Interviewer: A tryptophan sits on one strand of the site in question, a patch of strands, loops and helices on a bacterial endonuclease. The target reads: MYIVYLLSCSDGSLYAGLTTDPDRRLREHNAGGPKGARYTRARRPVELVWQSEPLPDRSTAAALEWRLKQMTRRQKLHWIQQHGEQQAIRGS

The starting binder is a nanobody, numbered sequentially rather than by an antibody scheme: QVQLVESGGALVQPGGSLRLSCAASGFTSGSLFMRWYRQAPGKEREWVAGISIRSGGTSYEDSVEGRFTISRDDARNTVYLQMNSLKPEDTAVYYCTKDEVLLSPLKLYFYWGQGTQVTVSS

Backbone model:
């Protein structure tokens, strides 16, 4: 299952990514090594601020990731607010 | 009511030092970062420095690294920006920001102070 996510970076920018394991991916971004990404390595520490529900296939997840990567920071903030209600199910 | 209050902006000579403060109050939910931004006349607002509330990790824009230091006083809910070796290009209004993370539903808000003017005469 694939998960699309957003990180808040140290400089306030929002980074979109795709993973099968958000907790591992967050550790990779913050570790500063080759498994991270060039963009986030320079902007550590980063924190996870949104993730999708699990998606059935990579092509669906890649399309969503591409859409988020085209957004401005303001548009990504709006996205989080519009789609944050999907995250609330975990605790209830 | 959430509030961020910057102070410490002043007129200073090149090579001088200045310490900015940002006092935060009214936050009732978790936060991830406190940050400083600046805006010079005719330019876009740009990030200067950030500190993670969870880890204490700091990060700096390239042109200020080595000269500026961000730090935090948890007891006073205050973040500082120590600015050394100031240059005319550091002249700007400096803004403090803090995020707030709400859960159930997940929401991320950013709050801005009103800014404090730093002027480095050339």
């Amino acid at each position: 299952m694939y998960i699309v996510y957003l990180l808040s970076c140290s400089d306030g920018s929002l980074y979109a990514g795709l993973t099968t394991d958000p907790d591992r991916r967050l550790r990779e971004h913050n570790a500063g090594g080759p498994k991270g990404a060039r963009y986030t390595r320079a902007r550590r520490p980063v924190e996870l601020v949104w993730q999708s529900e699990p998606l059935p296939d990579r092509s669906t997840a890649a399309a969503l990731e591409w859409r988020l990567k085209q957004m401005t920071r303001r548009q990504k903030l709006h996205w989080i607010q519009q789609h944050g209600e999907q995250q609330a199910i975990r605790g209830s | 009511q959430v509030q961020l209050v910057e102070s410490g902006g002043a007129l200073v000579q090149p090579g001088g030092s200045l310490r900015l403060s940002c006092a935060a109050s009214g936050f009732t939910s978790g936060s991830l970062f406190m940050r400083w931004y600046r805006q010079a006349p005719g330019k876009e607002r740009e990030w200067v420095a950030g500190i993670s509330i969870r880890s204490g990790g700091t990060s700096y824009e390239d042109s200020v690294e080595g000269r500026f230091t961000i730090s935090r006083d948890d007891a006073r809910n205050t973040v500082y920006l120590q600015m050394n070796s100031l240059k005319p290009e550091d002249t700007a209004v400096y803004y403090c920001t803090k995020d707030e993370v709400l859960l159930s539903p997940l929401k991320l808000y950013f709050y801005w102070g009103q800014g404090t003017q730093v002027t480095v005469s050339s």

What kind of evidence are we discussing?

Designer: Every structure and outcome is computed, and none has experimental confirmation. The starting design has no reliably predicted position on the target. It is our first baseline, meaning the best design so far.

Interviewer: Is the V101→L/L106→H design a better binder?

Designer: Yes, it is predicted to be far better, and becomes the baseline. Both mutations lie in CDR3. L101 rests against target V49, while H106 hydrogen-bonds to the V49 backbone and contacts target W50, I80, G84 and I89. This comparison alone cannot divide the credit.

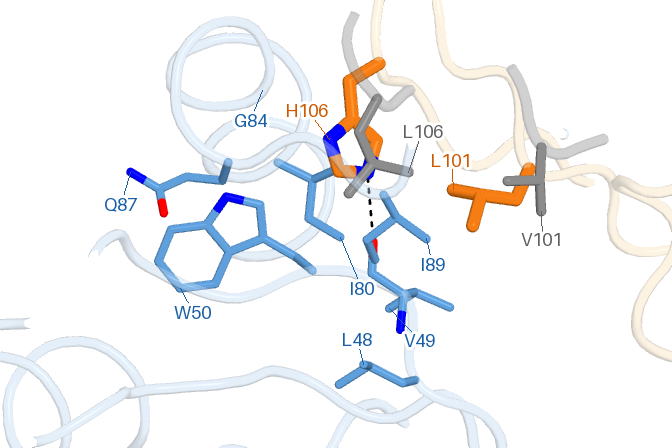
V101→L/L106→H near target V49, W50, I80 and G84, with old side chains gray, new ones orange and target residues blue. Here and below, any dashes link polar atoms that lie close in one sampled model; only those that persist from model to model count as bonds in the text.

Interviewer: What would you anticipate from H106→L?

Designer: A predicted decline, so H106 stays. Leucine still touches target W50 and G84, but loses I80, I89 and the bond to V49. Histidine probably suits this spot because its ring both packs and hydrogen-bonds.

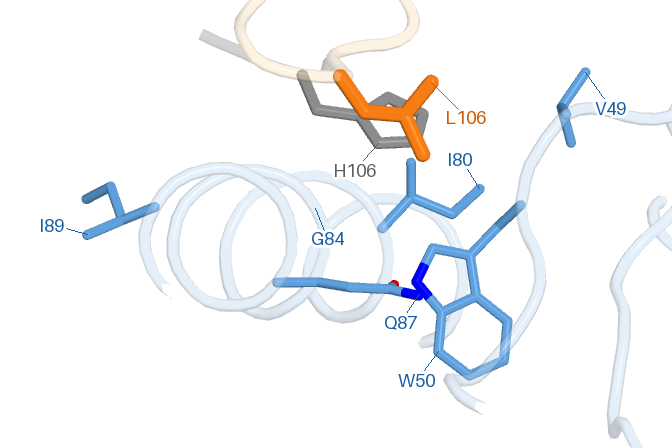
H106→L beside target V49, W50, I80 and G84.

Interviewer: Does D99→H favor or disfavor binding?

Designer: It strongly disfavors predicted binding. D99, in CDR3, hydrogen-bonds to target S8, and with histidine the binder has no dependable placement. The ring may be a poor substitute for a compact, negatively charged acceptor.

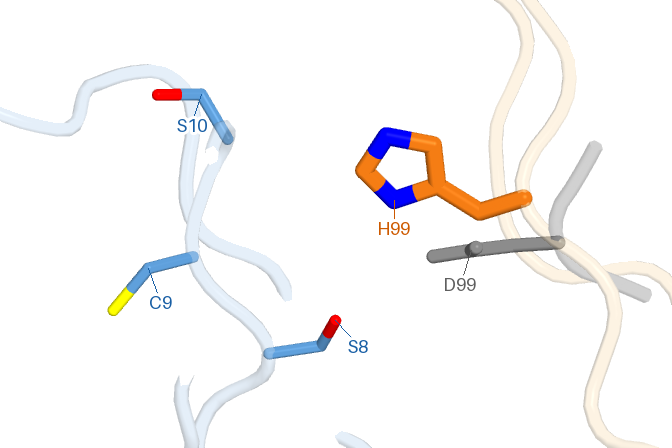
D99→H beside target S8, C9 and S10.

Interviewer: Does D99→Y reduce binding?

Designer: Yes, sharply, in the prediction. Again no convincing complex emerges, so D99 stays. Tyrosine can hydrogen-bond, but its hydroxyl probably sits too far out to reproduce aspartate's bond to target S8.

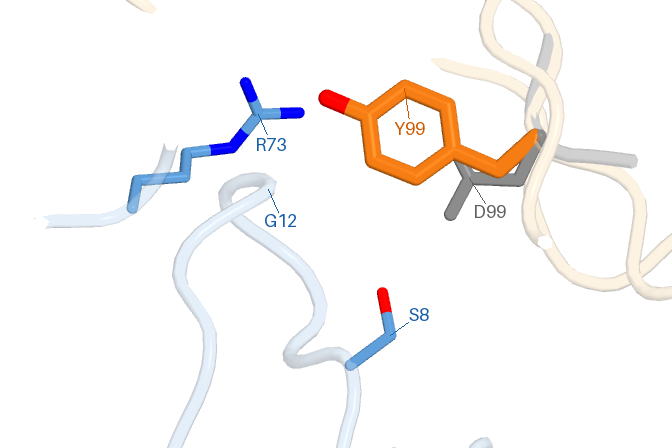
D99→Y overlaid on the earlier design's pose, with target S8, G12 and R73.

Interviewer: What's the outcome of Y109→I?

Designer: A computed improvement, and it joins the baseline. Neither residue at this CDR3 position makes lasting contact with the target, and binder K107 loses a hydrogen bond to target Q81. The contacts don't explain the gain.

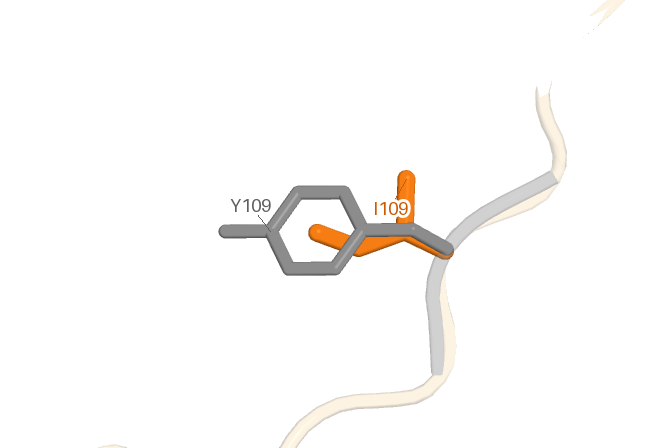
Y109→I, with no target residue near enough to draw.

Interviewer: Does D99→L/L108→V make a better binder?

Designer: No, a far poorer one is predicted, with no settled pose. In the baseline, D99 bonds to target S8, and CDR3's L108 lies against target V49 and L77. Leucine's side chain cannot make that bond and valine has less reach, so either mutation could contribute.

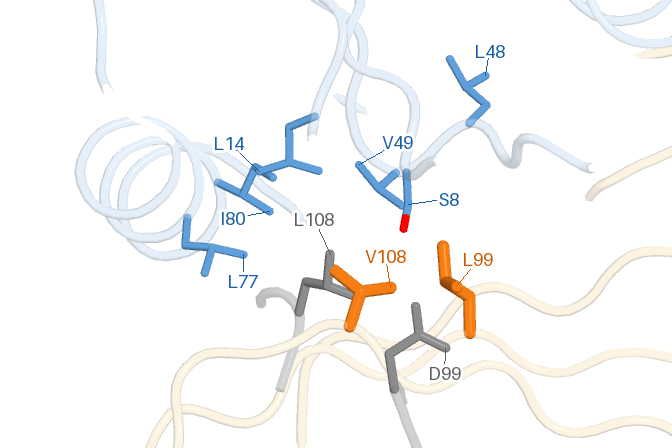
D99→L/L108→V near target S8, V49 and L77.

Interviewer: What would you expect from L103→Y?

Designer: Essentially no change in modelled binding, so L103 stays. Neither side chain steadily engages the target from this part of CDR3, which may be why the larger ring is tolerated.

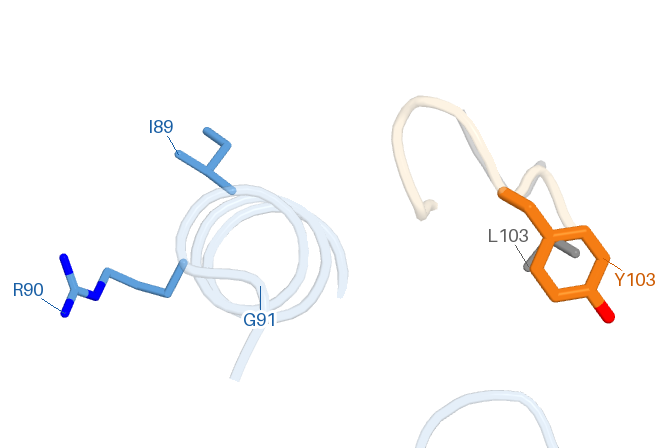
L103→Y with target I89, R90 and G91.

Interviewer: Does F110→D help or hinder binding?

Designer: It helps, by the prediction, and is carried forward. Phenylalanine at this CDR3 position leans against target R73, whereas aspartate forms a salt bridge with it. Matching that helix residue's positive charge appears more useful than covering it with a ring.

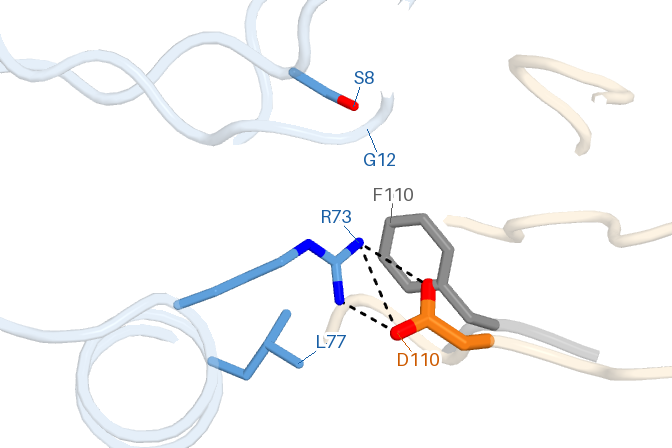
F110→D near target R73 and L77.

Interviewer: Does R35→K weaken binding?

Designer: Yes, the predicted loss is large. R35, in CDR1, hydrogen-bonds to target S8 and the backbones of C9 and S10, and touches S10 and G12. Lysine keeps only the G12 contact. Charge alone seems insufficient: arginine's branched tip can donate to several partners, which apparently outweighs sitting near the positive target R73.

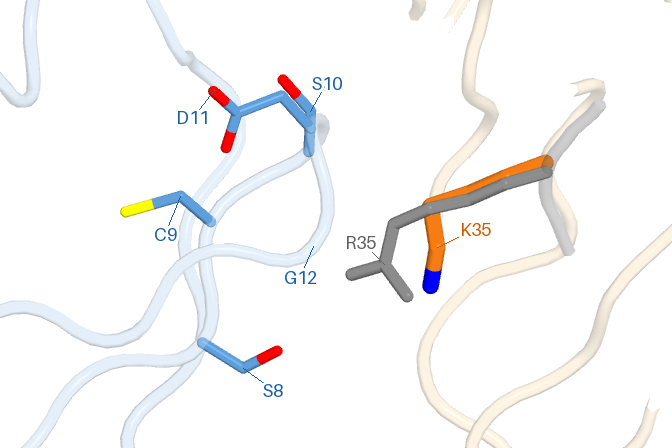
R35→K beside the target stretch from S8 to G12.

Interviewer: What's the result of R35→E?

Designer: A steep reduction in predicted binding, and the binder's placement becomes uncertain. Glutamate would remove the like-charge pairing with target R73, but it cannot donate arginine's hydrogen bonds, which probably matters more.

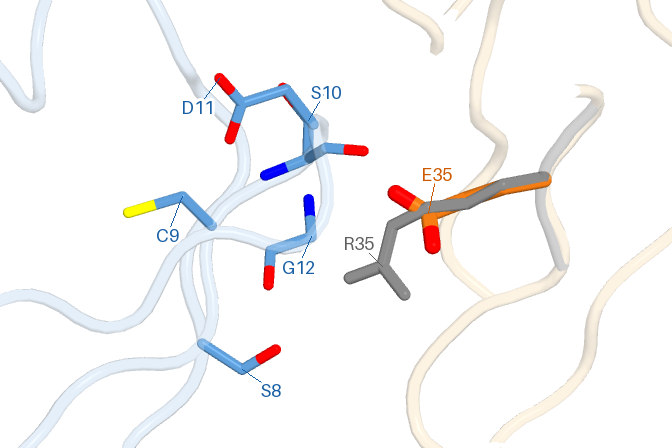
R35→E overlaid on the earlier design's pose, with target S8 through G12.

Interviewer: Is R35→N/L108→I better than the baseline?

Designer: No, it is modelled as far poorer, without a trustworthy pose. Asparagine is probably too short to span arginine's partners, and isoleucine may fit differently against target V49 and L77. The other R35 mutations make that position the suspect, but L108→I is never seen alone.

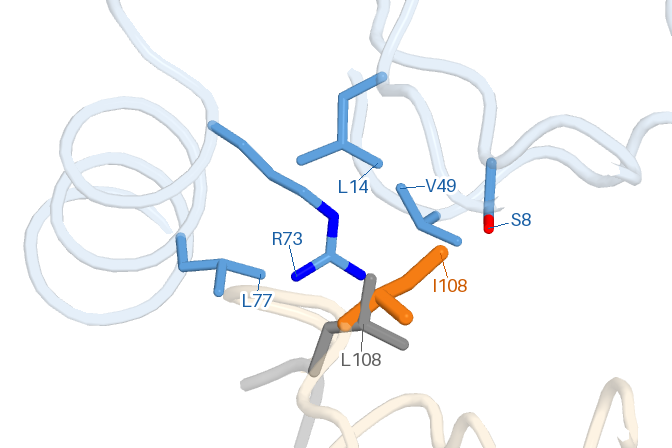
L108→I overlaid on the earlier design's pose, near target V49 and L77.

Interviewer: What do you anticipate for L101→M?

Designer: A decline in computed binding, so L101 remains. Both side chains touch target V49, so the contacts leave the difference unexplained. Leucine's branched, less flexible shape may simply fit better.

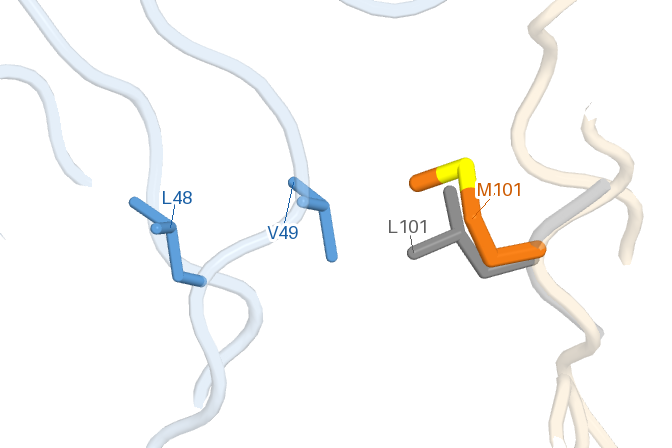
L101→M beside target L48 and V49.

Interviewer: Is F33→Y favorable or unfavorable?

Designer: Neither, as predicted, and F33 stays. This CDR1 ring covers target S8, C9, S10, P45, V46 and E47. Tyrosine keeps all but V46 and adds hydrogen bonds to the backbones of S8, P45 and E47. However, binder S52 loses contact with target P45, and binder D99 loses its bond to S8. The gains and losses may cancel.

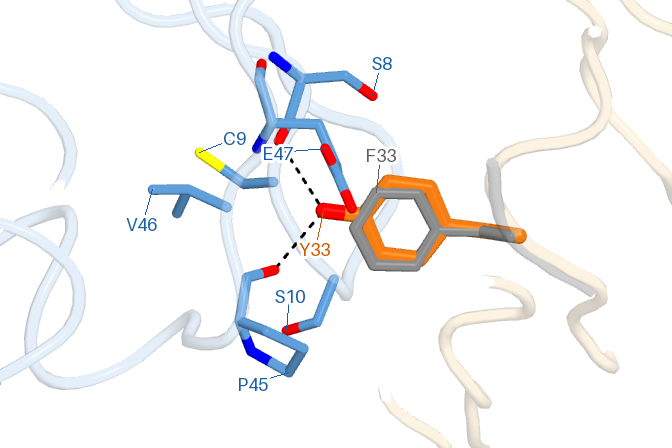
F33→Y among target S8 to S10 and P45 to E47.

Interviewer: Does K107→R reduce binding?

Designer: No, predicted binding holds, and the baseline keeps K107. Either long, positive side chain rests on target Q81 from CDR3, so arginine seems to add nothing here.

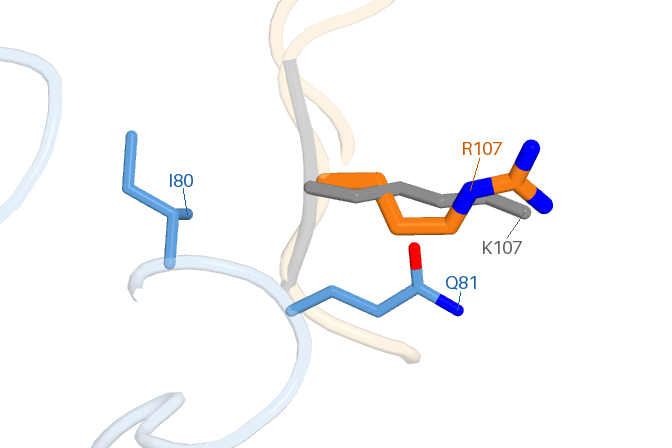
K107→R beside target I80 and Q81.

Interviewer: What's the outcome of H106→G/D110→H?

Designer: A large predicted reduction. Glycine makes a backbone hydrogen bond with target G84, but gives up histidine's packing and its bond to target V49. H110 trades the salt bridge to target R73 for a hydrogen bond, and touches L77. New contacts from binder S52, L101 and P105 to target E47, I89 and E85, respectively, apparently don't compensate. Both mutations may contribute.

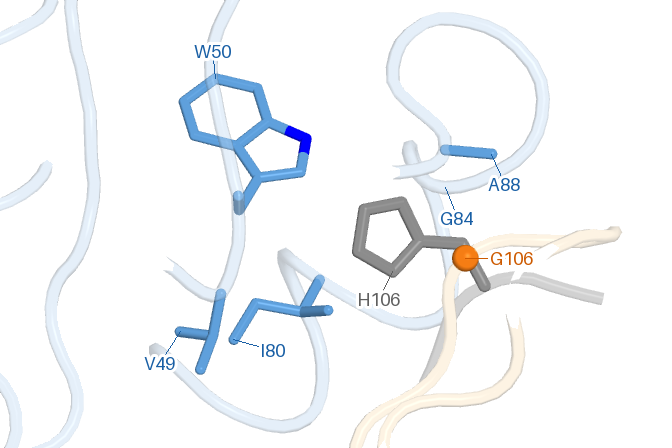
H106→G near target V49, W50, I80 and G84.

Interviewer: Is the F33→L design a better binder?

Designer: No, it is expected to be poorer. Of the ring's contacts, leucine retains only target S8 and E47. Binder S52 gains a hydrogen bond to target E47, and binder S59 one to the target's R44 backbone, but broad aromatic coverage seems worth more.

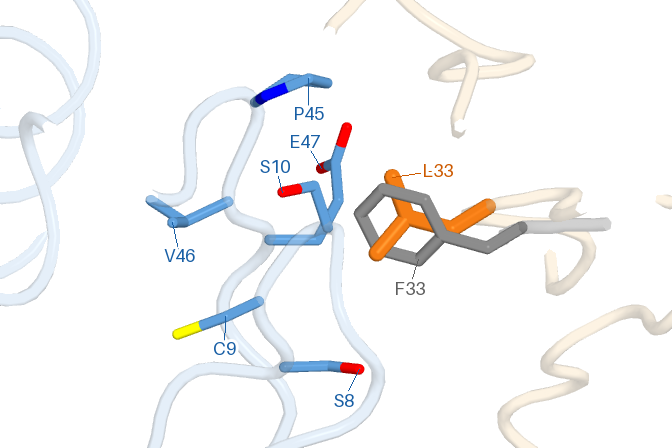
F33→L with target S8 to S10 and P45 to E47.

Interviewer: What would you expect from F33→I/D110→F?

Designer: A large decline in predicted binding. Isoleucine shows the same reduced coverage as leucine, with the same new bonds from binder S52 and S59. F110 touches target R73 but cannot form the salt bridge. The losses plausibly add up, though their shares are unresolved.

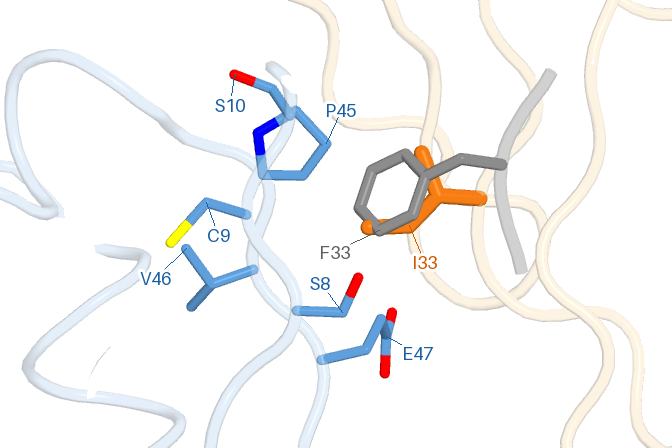
F33→I with target S8 to S10 and P45 to E47.

Interviewer: Which design is best overall?

Designer: The one carrying V101→L/L106→H/Y109→I/F110→D. It is predicted to bind far better than the start, with a confidently modelled interface. Its sequence is: QVQLVESGGALVQPGGSLRLSCAASGFTSGSLFMRWYRQAPGKEREWVAGISIRSGGTSYEDSVEGRFTISRDDARNTVYLQMNSLKPEDTAVYYCTKDELLLSPHKLIDYWGQGTQVTVSS

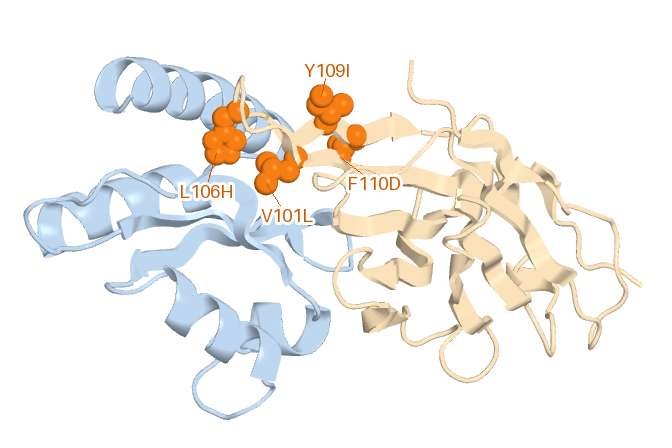
The final complex, with the target pale blue, the binder pale orange and side chains that differ from the start as orange spheres.

Interviewer: What does this target want from a binder?

Designer: Along the target's S8 to G12 stretch, the predictions favor precise hydrogen bonding from binder R35 and D99, with a broad aromatic ring, phenylalanine or tyrosine, at binder position 33. Binder Y37, W47 and S59 also bond to that stretch, and binder R54 pairs with target E47, though no mutation probes their importance.

Around target V49 and W50, they favor leucine at binder position 101 and histidine at 106, with binder L108 lying across target V49 and L77. Opposite target R73, they favor a negative charge, aspartate at 110. Isoleucine is preferred to tyrosine at binder position 109 for no visible reason, while 103 and 107 tolerate the mutations tried.

They argue against replacing R35 or D99, swapping the ring at 33 for an aliphatic side chain, or giving up H106's combination of packing and hydrogen bonding. Even conservative mutations need care, since lysine at 35 and methionine at 101 both cost predicted binding.